The target, an exonuclease domain-containing protein, had the sequence: MAKEILIIDIETTNFLKEGGSIVEVGMVALDLESGVTKIIFDSLCREKILTGRHREPPFGWIFKNSDLTVEEVREAPDFDSLRAEIQSIINAYPLGATAYNRSFDFDFLESRSLSFPKKLPCPMLLCTDICKIPSPYRYKDYKWPKVEEAWDYFFPDHPYDEKHRGADDALHEAKIVYELYKQGQFVV

The starting design, a 68-residue minibinder with three helices, had the sequence: QKKPYAGYSREEQIEVLEESFWDLMVDIQHGVEGFTFAGVIKALREFAEDNGINKAITEEYVEYLKNR

Predicted complex (target, then binder):
Amino acid sequence: MAKEILIIDIETTNFLKEGGSIVEVGMVALDLESGVTKIIFDSLCREKILTGRHREPPFGWIFKNSDLTVEEVREAPDFDSLRAEIQSIINAYPLGATAYNRSFDFDFLESRSLSFPKKLPCPMLLCTDICKIPSPYRYKDYKWPKVEEAWDYFFPDHPYDEKHRGADDALHEAKIVYELYKQGQFVV
Amino acid sequence: QKKPYAGYSREEQIEVLEESFWDLMVDIQHGVEGFTFAGVIKALREFAEDNGINKAITEEYVEYLKNR
Repeated sequence: MAKEILIIDIETTNFLKEGGSIVEVGMVALDLESGVTKIIFDSLCREKILTGRHREPPFGWIFKNSDLTVEEVREAPDFDSLRAEIQSIINAYPLGATAYNRSFDFDFLESRSLSFPKKLPCPMLLCTDICKIPSPYRYKDYKWPKVEEAWDYFFPDHPYDEKHRGADDALHEAKIVYELYKQGQFVV
Repeated sequence: QKKPYAGYSREEQIEVLEESFWDLMVDIQHGVEGFTFAGVIKALREFAEDNGINKAITEEYVEYLKNR
């Protein structure tokens, strides 16, 4: 039996509590035996017409921090039209799914009526105590590492400049998960 | 002591505050004990002070956040 798990990355205009919209969904299968990664889903999506609030910082974050444009999102499929396919893919991985900063992605998707039969550990939280990057804030010792920072910890000779695009981010996140898995830090 | 952003332009200091705000909002999403939006604002002010961001710029950004 193949031992595959699903790594999900979404891109959004803002945090869920701040009224953010999902604009991209990427899903990657990771084979735990080989470490091979494969893109399973890669789509832009539109939930609502984006207007001034979502175009401007801090609420239009993705458009400031990636090559994605508002025009591309406007031309994308409705999220509602993709929901059934996304749920079918999630259900096809009984060993489970995760995301880098899992609660962010999963809270968004759950708020859109998707469900996760099996939630795997959050790679970001696991990486926090491994990477031990000093926090710039007084209330905690270690910051939660960005994907690029965790990547630099595991792959210092292969720099990665995060593009903040769904499937590309999910591919890199899956490689981090595989490193955690190989080290016995990621329990399936 | 070290003030890495003291020489930054207004726009650069706003960008640093924005990045810091996003970092701190992650803590709310993960349910850090006792951490609220007020806690984010407090941590943002402390970060700005510790790192040389202009206080007037910080308070302008905080006011923007409260009125969003």

The binding site consisted largely of target loops. One stretch presented Pro136, Tyr137, Tyr139 and Trp144 among the basic residues Arg138, Lys140, Lys143 and Lys146. Other parts of the target contributed Phe15, Pro58 and Trp61, and a patch including Asn101, Ser103, Phe104, Met124 and Leu125. The binder's first helix ran across the site, its second lay against target residues 136 to 139, and its third reached target residues 57 to 59.

Each mutant was ranked against the working design, the best sequence up to that point. All structures and binding effects described here were computed, and none was measured.

## Phe35Met and Asn51Tyr

Phe35, in a binder loop, had rested on target Tyr139, while Asn51 in the second helix had no stable contact. The binder carrying Phe35Met and Asn51Tyr was predicted to outperform the starting sequence and became the working design. Met35 kept the Tyr139 contact, Tyr51 reached target Pro136, and binder Gln29 gained hydrogen bonds to target Asn101 and Ser103. Aromatic rings pack well against proline, which may have helped, but neither mutation was tested alone.

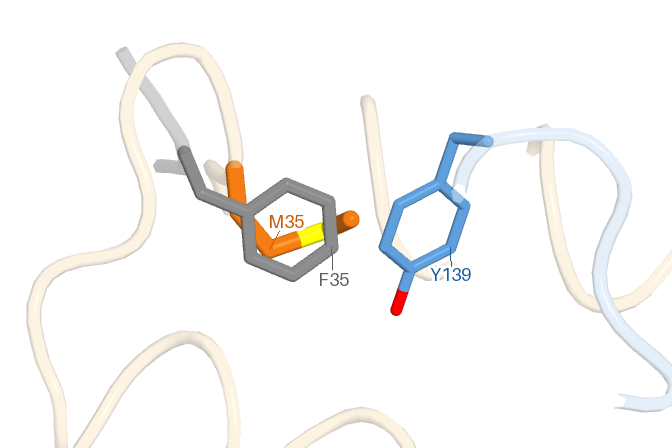
Phe35Met beside target Tyr139, with the old side chain in gray, the new one in orange and the target in blue. In every panel, a dashed line is a polar contact in that particular model; the description keeps to bonds found in a majority of the models.

## Glu46Asp and Asp50Gln

Glu46 and Asp50, in the binder's second helix, had both formed salt bridges with target Arg138. Introduced together, Glu46Asp and Asp50Gln severely compromised predicted affinity and were discarded. Asp46 made no lasting contact, Gln50 held Arg138 by a hydrogen bond, and binder Glu49 lost its own salt bridge to that arginine. Disruption of this acidic cluster was the likely cause.

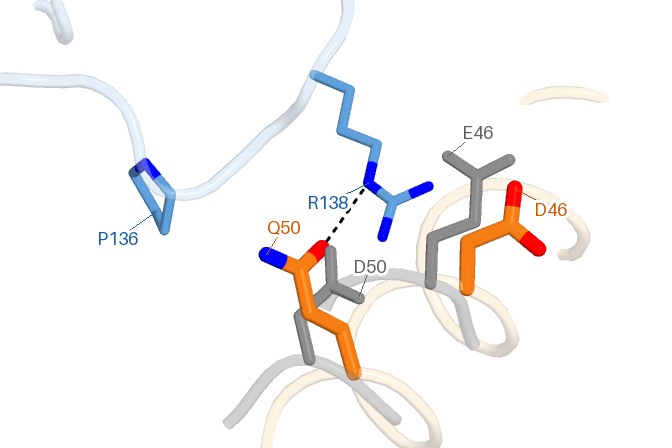
Asp50Gln and Glu46Asp near target Pro136 and Arg138.

## Asp23Gln and Glu46Asp

Asp23, in the first helix, had hydrogen-bonded to target Tyr137 and paired with Lys146, while Glu46 engaged target Arg138. Once Asp23Gln and Glu46Asp were in the sequence, computed affinity was essentially unchanged, and neither was kept. Gln23 lost the salt bridge but retained the Tyr137 bond and added contacts with target Trp144. Asp46 still paired with Arg138, suggesting that a shorter acid could serve there while Asp50 was present.

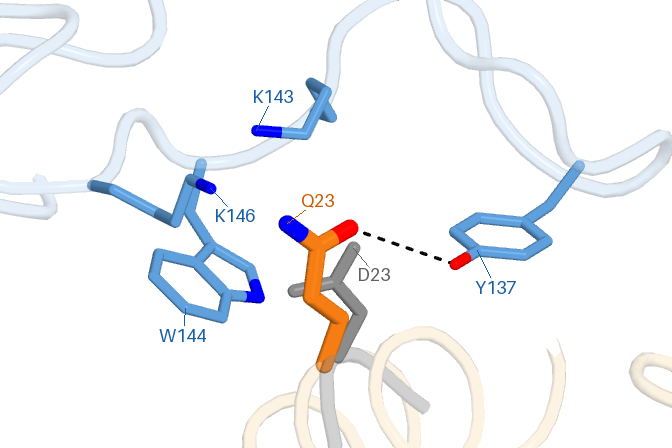
Asp23Gln among target Tyr137, Lys143, Trp144 and Lys146.

## Leu24Val and Val26Ser

In the first helix, Leu24 had lain against target Tyr137 and Tyr139, and Val26 against target Phe15 and Trp144. With Leu24Val and Val26Ser in the binder, predicted binding worsened, and the pair was dropped. Val24 still touched both tyrosines, but Ser26 lost Trp144, and binder Gln29 lost its hydrogen bonds. The smaller side chains probably covered the aromatic surface less well, though their effects could not be separated.

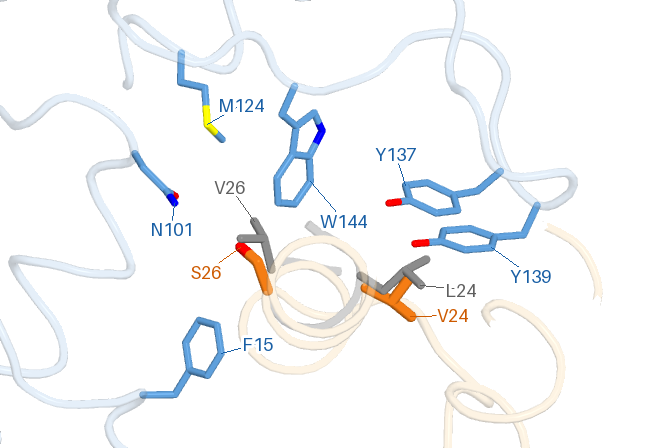
Val26Ser and Leu24Val with target residues including Phe15, Tyr137, Tyr139 and Trp144.

## Phe47Leu

Phe47, in the second helix, had contacted target Pro136 and Tyr137. The comparison of Phe47Leu with the working design ended in a near tie for modelled binding, and phenylalanine stayed. Leucine made the same contacts, so hydrophobic bulk appeared sufficient without an aromatic ring.

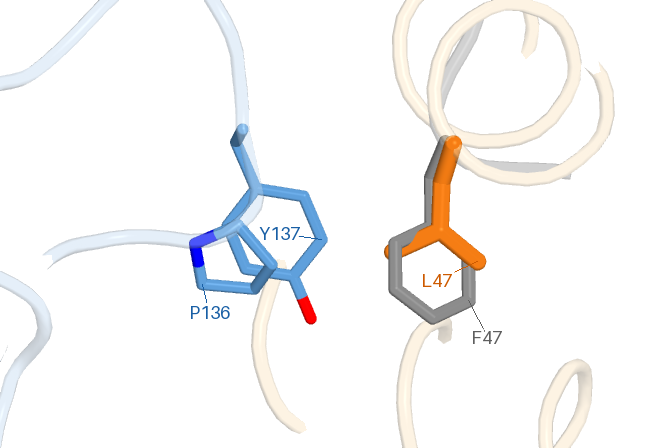
Phe47Leu beside target Pro136 and Tyr137.

## Ser20Trp

Ser20, in the first helix, had sat against target Tyr137 and hydrogen-bonded to it. The Ser20Trp mutant fell far short of the working design in predicted binding and was rejected. It could not be placed reliably on the target, so its contacts were unknown. An indole was plausibly too large for a space that suited serine.

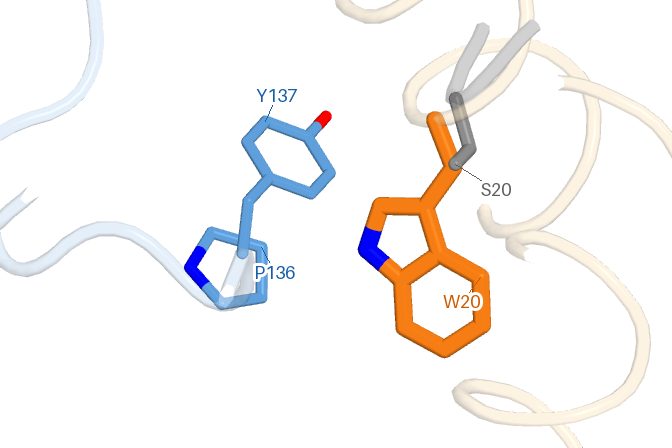
Ser20Trp near target Pro136 and Tyr137.

## Glu18Pro

Binder Glu18 had formed a salt bridge with target Lys64. Introduced into the first helix, Glu18Pro gave a much lower expected affinity and was not retained. No trustworthy bound arrangement emerged. Proline lacks the amide hydrogen needed for helical hydrogen bonding, so it may have distorted the main interface helix.

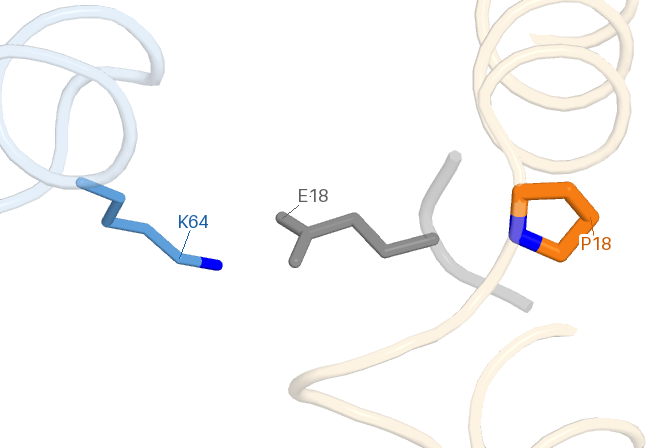
Glu18Pro near target Lys64, with the mutant laid onto the earlier design's pose.

## Asp23Glu

Binder Asp23 had touched and hydrogen-bonded to target Tyr137 while pairing with Lys146. Once Asp23Glu was in place, predicted affinity was higher, and this mutant became the working design. Glu23 preserved the Tyr137 interactions and moved its salt bridge to target Lys143. The extra methylene presumably let the carboxylate reach a better-placed partner.

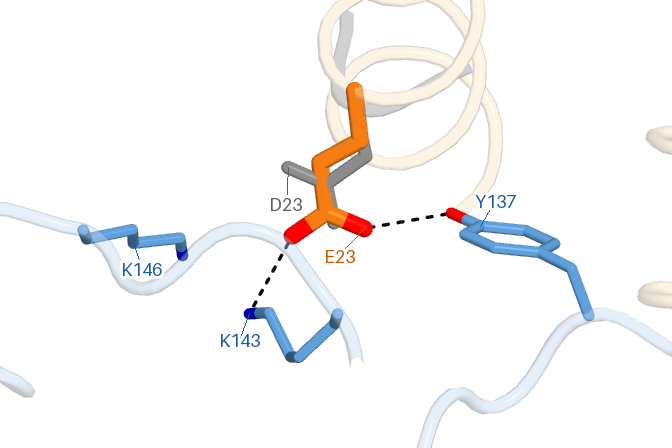
Asp23Glu with target Tyr137, Lys143 and Lys146.

## Glu18Asp and Glu49Gln

In the new working design, binder Glu18 leaned on target Pro57, and Glu49 in the second helix paired with target Arg138. Computed binding held about steady with Glu18Asp and Glu49Gln, which were not carried forward. Asp18 only grazed target Lys64, and Gln49 scarcely reached Arg138. Neither original contact therefore seemed essential.

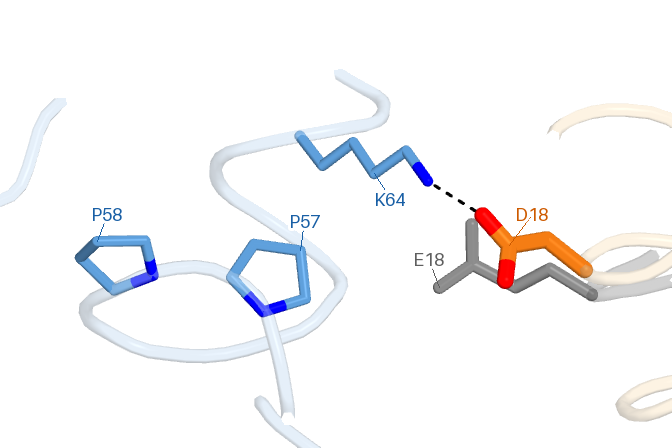
Glu18Asp near target Pro57, Pro58 and Lys64.

## Asp50Gln

Binder Asp50 had formed a salt bridge with target Arg138. Between Asp50Gln alone and the working design, the predicted advantage lay heavily with the working design, which was kept. Gln50 made only glancing contact with target Pro136 and Arg138, while binder Glu46 lost its packing against the arginine and Glu49 its salt bridge. The charge at position 50 thus appeared to organize the whole cluster.

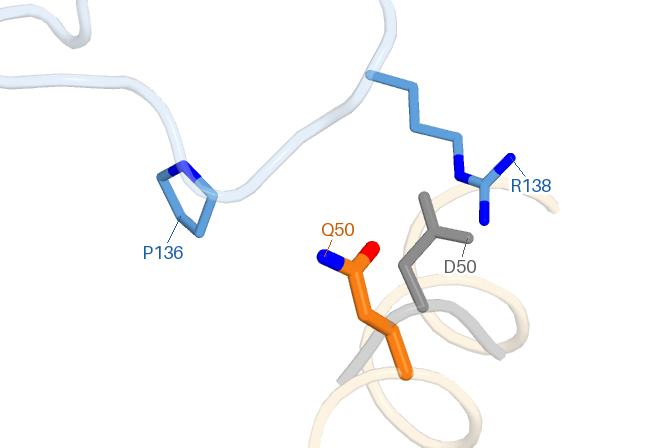
Asp50Gln beside target Pro136 and Arg138.

## Trp22Leu

Trp22, in the first helix, had rested against target Phe15. The binder carrying Trp22Leu roughly matched the working design in modelled binding and was not adopted. Leu22 settled against target Trp61 instead, so one hydrophobic contact may have compensated for another.

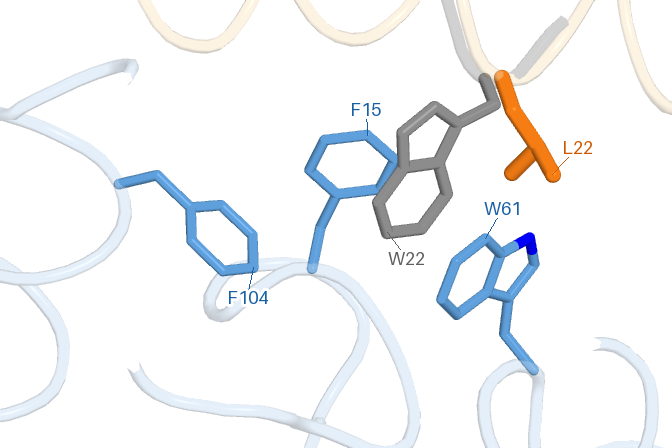
Trp22Leu among target Phe15, Trp61 and Phe104.

## Glu23Arg and Glu46Gln

Binder Glu23 had engaged target Tyr137 and Lys143, and Glu46 had paired with target Arg138. Introducing Glu23Arg and Glu46Gln sharply reduced predicted affinity, so both glutamates stayed. Arg23 hydrogen-bonded to the backbone of target Trp144 but brought positive charge close to Lys143. Gln46 still touched Arg138, but neither it nor binder Glu49 formed a salt bridge. Repulsion and lost charge pairing could both have contributed.

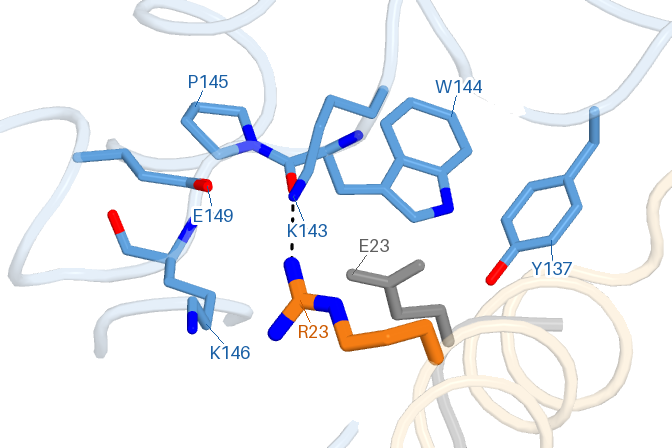
Glu23Arg with target residues including Tyr137, Lys143, Trp144 and Lys146.

## Gln29Trp

Gln29, late in the first helix, had lain against target Phe104. Once Gln29Trp was in the sequence, expected affinity was far lower, and the mutant was set aside. Trp29 also touched Phe104. Elsewhere, binder Met25 lost contact with target Glu18, and Asp27 lost its hydrogen bond to target Trp144, against which binder His30 and Val32 now packed. The bulky ring may have shifted the helix, but these contacts did not clearly explain so large a loss.

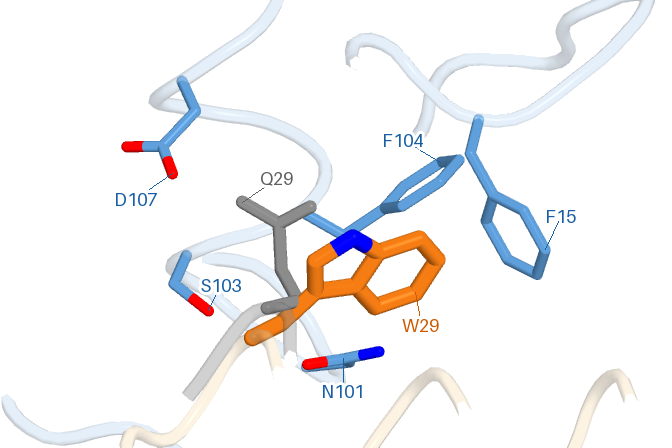
Gln29Trp near target Phe15, Asn101, Ser103, Phe104 and Asp107.

## Ser20Ile

Binder Ser20 had both touched and hydrogen-bonded to target Tyr137. With Ser20Ile in the binder, computed binding worsened, and serine was retained. Ile20 touched Tyr137 without the hydrogen bond, and binder Glu23 no longer packed against that ring. Together with the tryptophan mutant, this suggested a need for a small, polar side chain.

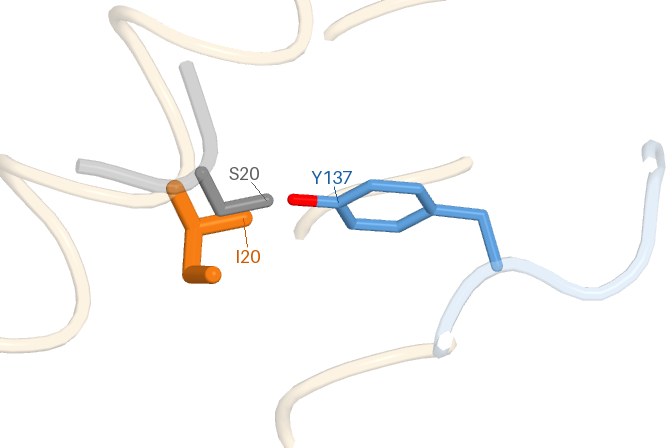
Ser20Ile beside target Tyr137.

## Glu23Gln

Binder Glu23 had made a hydrogen bond to target Tyr137 and a salt bridge to Lys143. Set against Glu23Gln, the working design held the advantage in predicted binding and remained in place. Gln23 touched both residues and bonded to the backbone of target Trp144, but lost both original polar interactions. Since glutamine had roughly matched aspartate in the earlier double mutant, glutamate's benefit probably required charge and reach together.

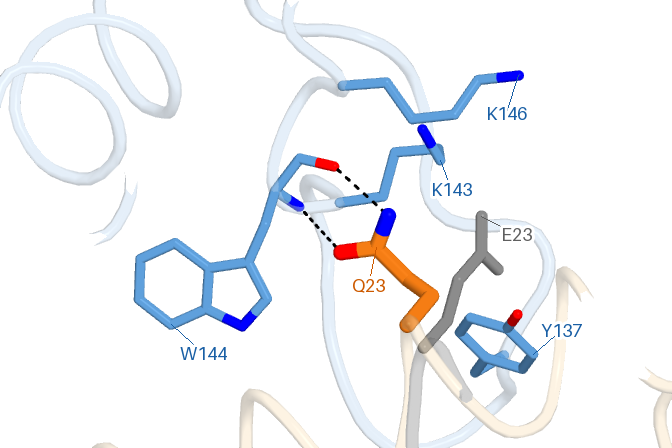
Glu23Gln among target Tyr137, Lys143, Trp144 and Lys146.

## Asp27Leu

Asp27, in the first helix, had hydrogen-bonded to target Tyr139 and Trp144 and paired with Lys140. The binder carrying Asp27Leu was predicted to underperform the working design by a wide margin and was discarded. Leu27 lay against both aromatic residues, but nonpolar contact apparently could not replace the hydrogen bonds and salt bridge.

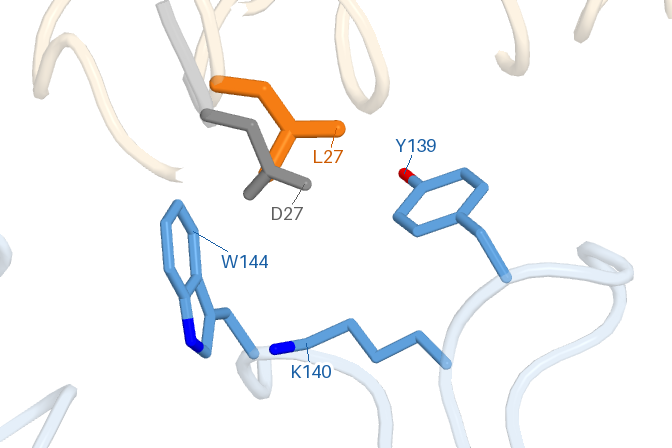
Asp27Leu with target Tyr139, Lys140 and Trp144.

## His30Asn

His30, at the end of the first helix, had hydrogen-bonded to target Asn101 and touched Met124 and Leu125. Introduced into the binder, His30Asn improved predicted affinity and was carried forward. Asn30 kept Asn101 and Leu125 and added a hydrogen bond to target Ser103. Binder Val26 now reached Met124, and Glu23 gained contacts with target Trp144 as Asp27 lost its bond there. The compact amide probably fitted this polar patch better than the imidazole had.

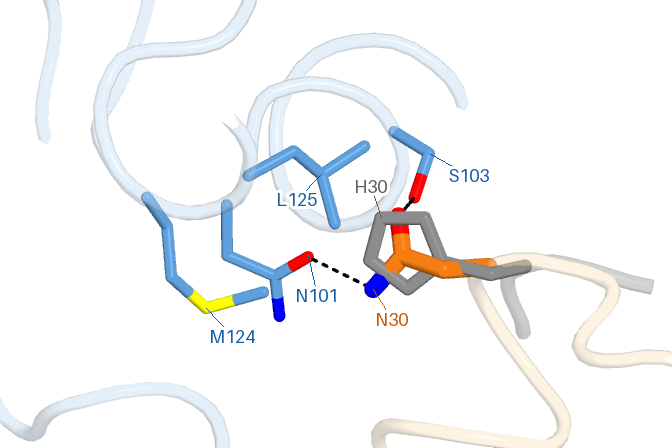
His30Asn among target Asn101, Ser103, Met124 and Leu125.

## The resulting design

The best design of the series had the sequence: QKKPYAGYSREEQIEVLEESFWELMVDIQNGVEGMTFAGVIKALREFAEDYGINKAITEEYVEYLKNR

It combined Asp23Glu, His30Asn, Phe35Met and Asn51Tyr, ranked far above the starting design in predicted binding, and had a confidently modelled interface.

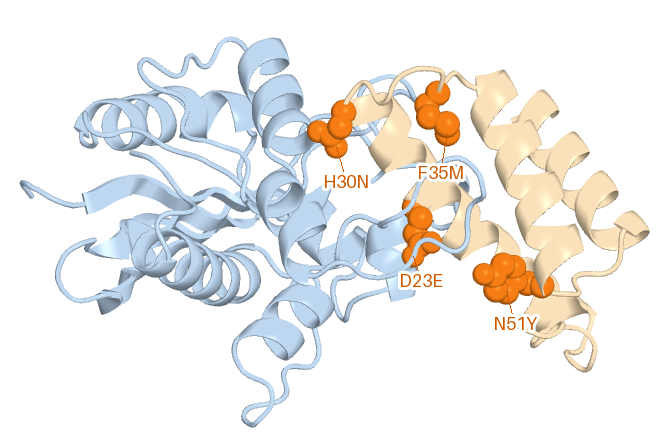
The final complex, with the target in pale blue, the binder in pale orange and side chains that differ from the start as orange spheres.

Overall, the predictions favored acidic side chains facing the target's basic loop: glutamate at binder position 23 for Lys143, aspartate at 27 for Lys140 and Tyr139, and aspartate at 50 for Arg138, accompanied by an acid at 46. They also favored compact hydrogen-bonding residues, with serine at 20 against target Tyr137 and asparagine at 30 against target Asn101 and Ser103. Hydrophobic packing was best served by keeping Leu24 with Val26 and by pairing Met35 with Tyr51, while positions 22 and 47 tolerated leucine. The predictions argued against removing the negative charge at 23, 27 or 50, placing bulky side chains at 20 or 29, and putting proline into the first helix at 18.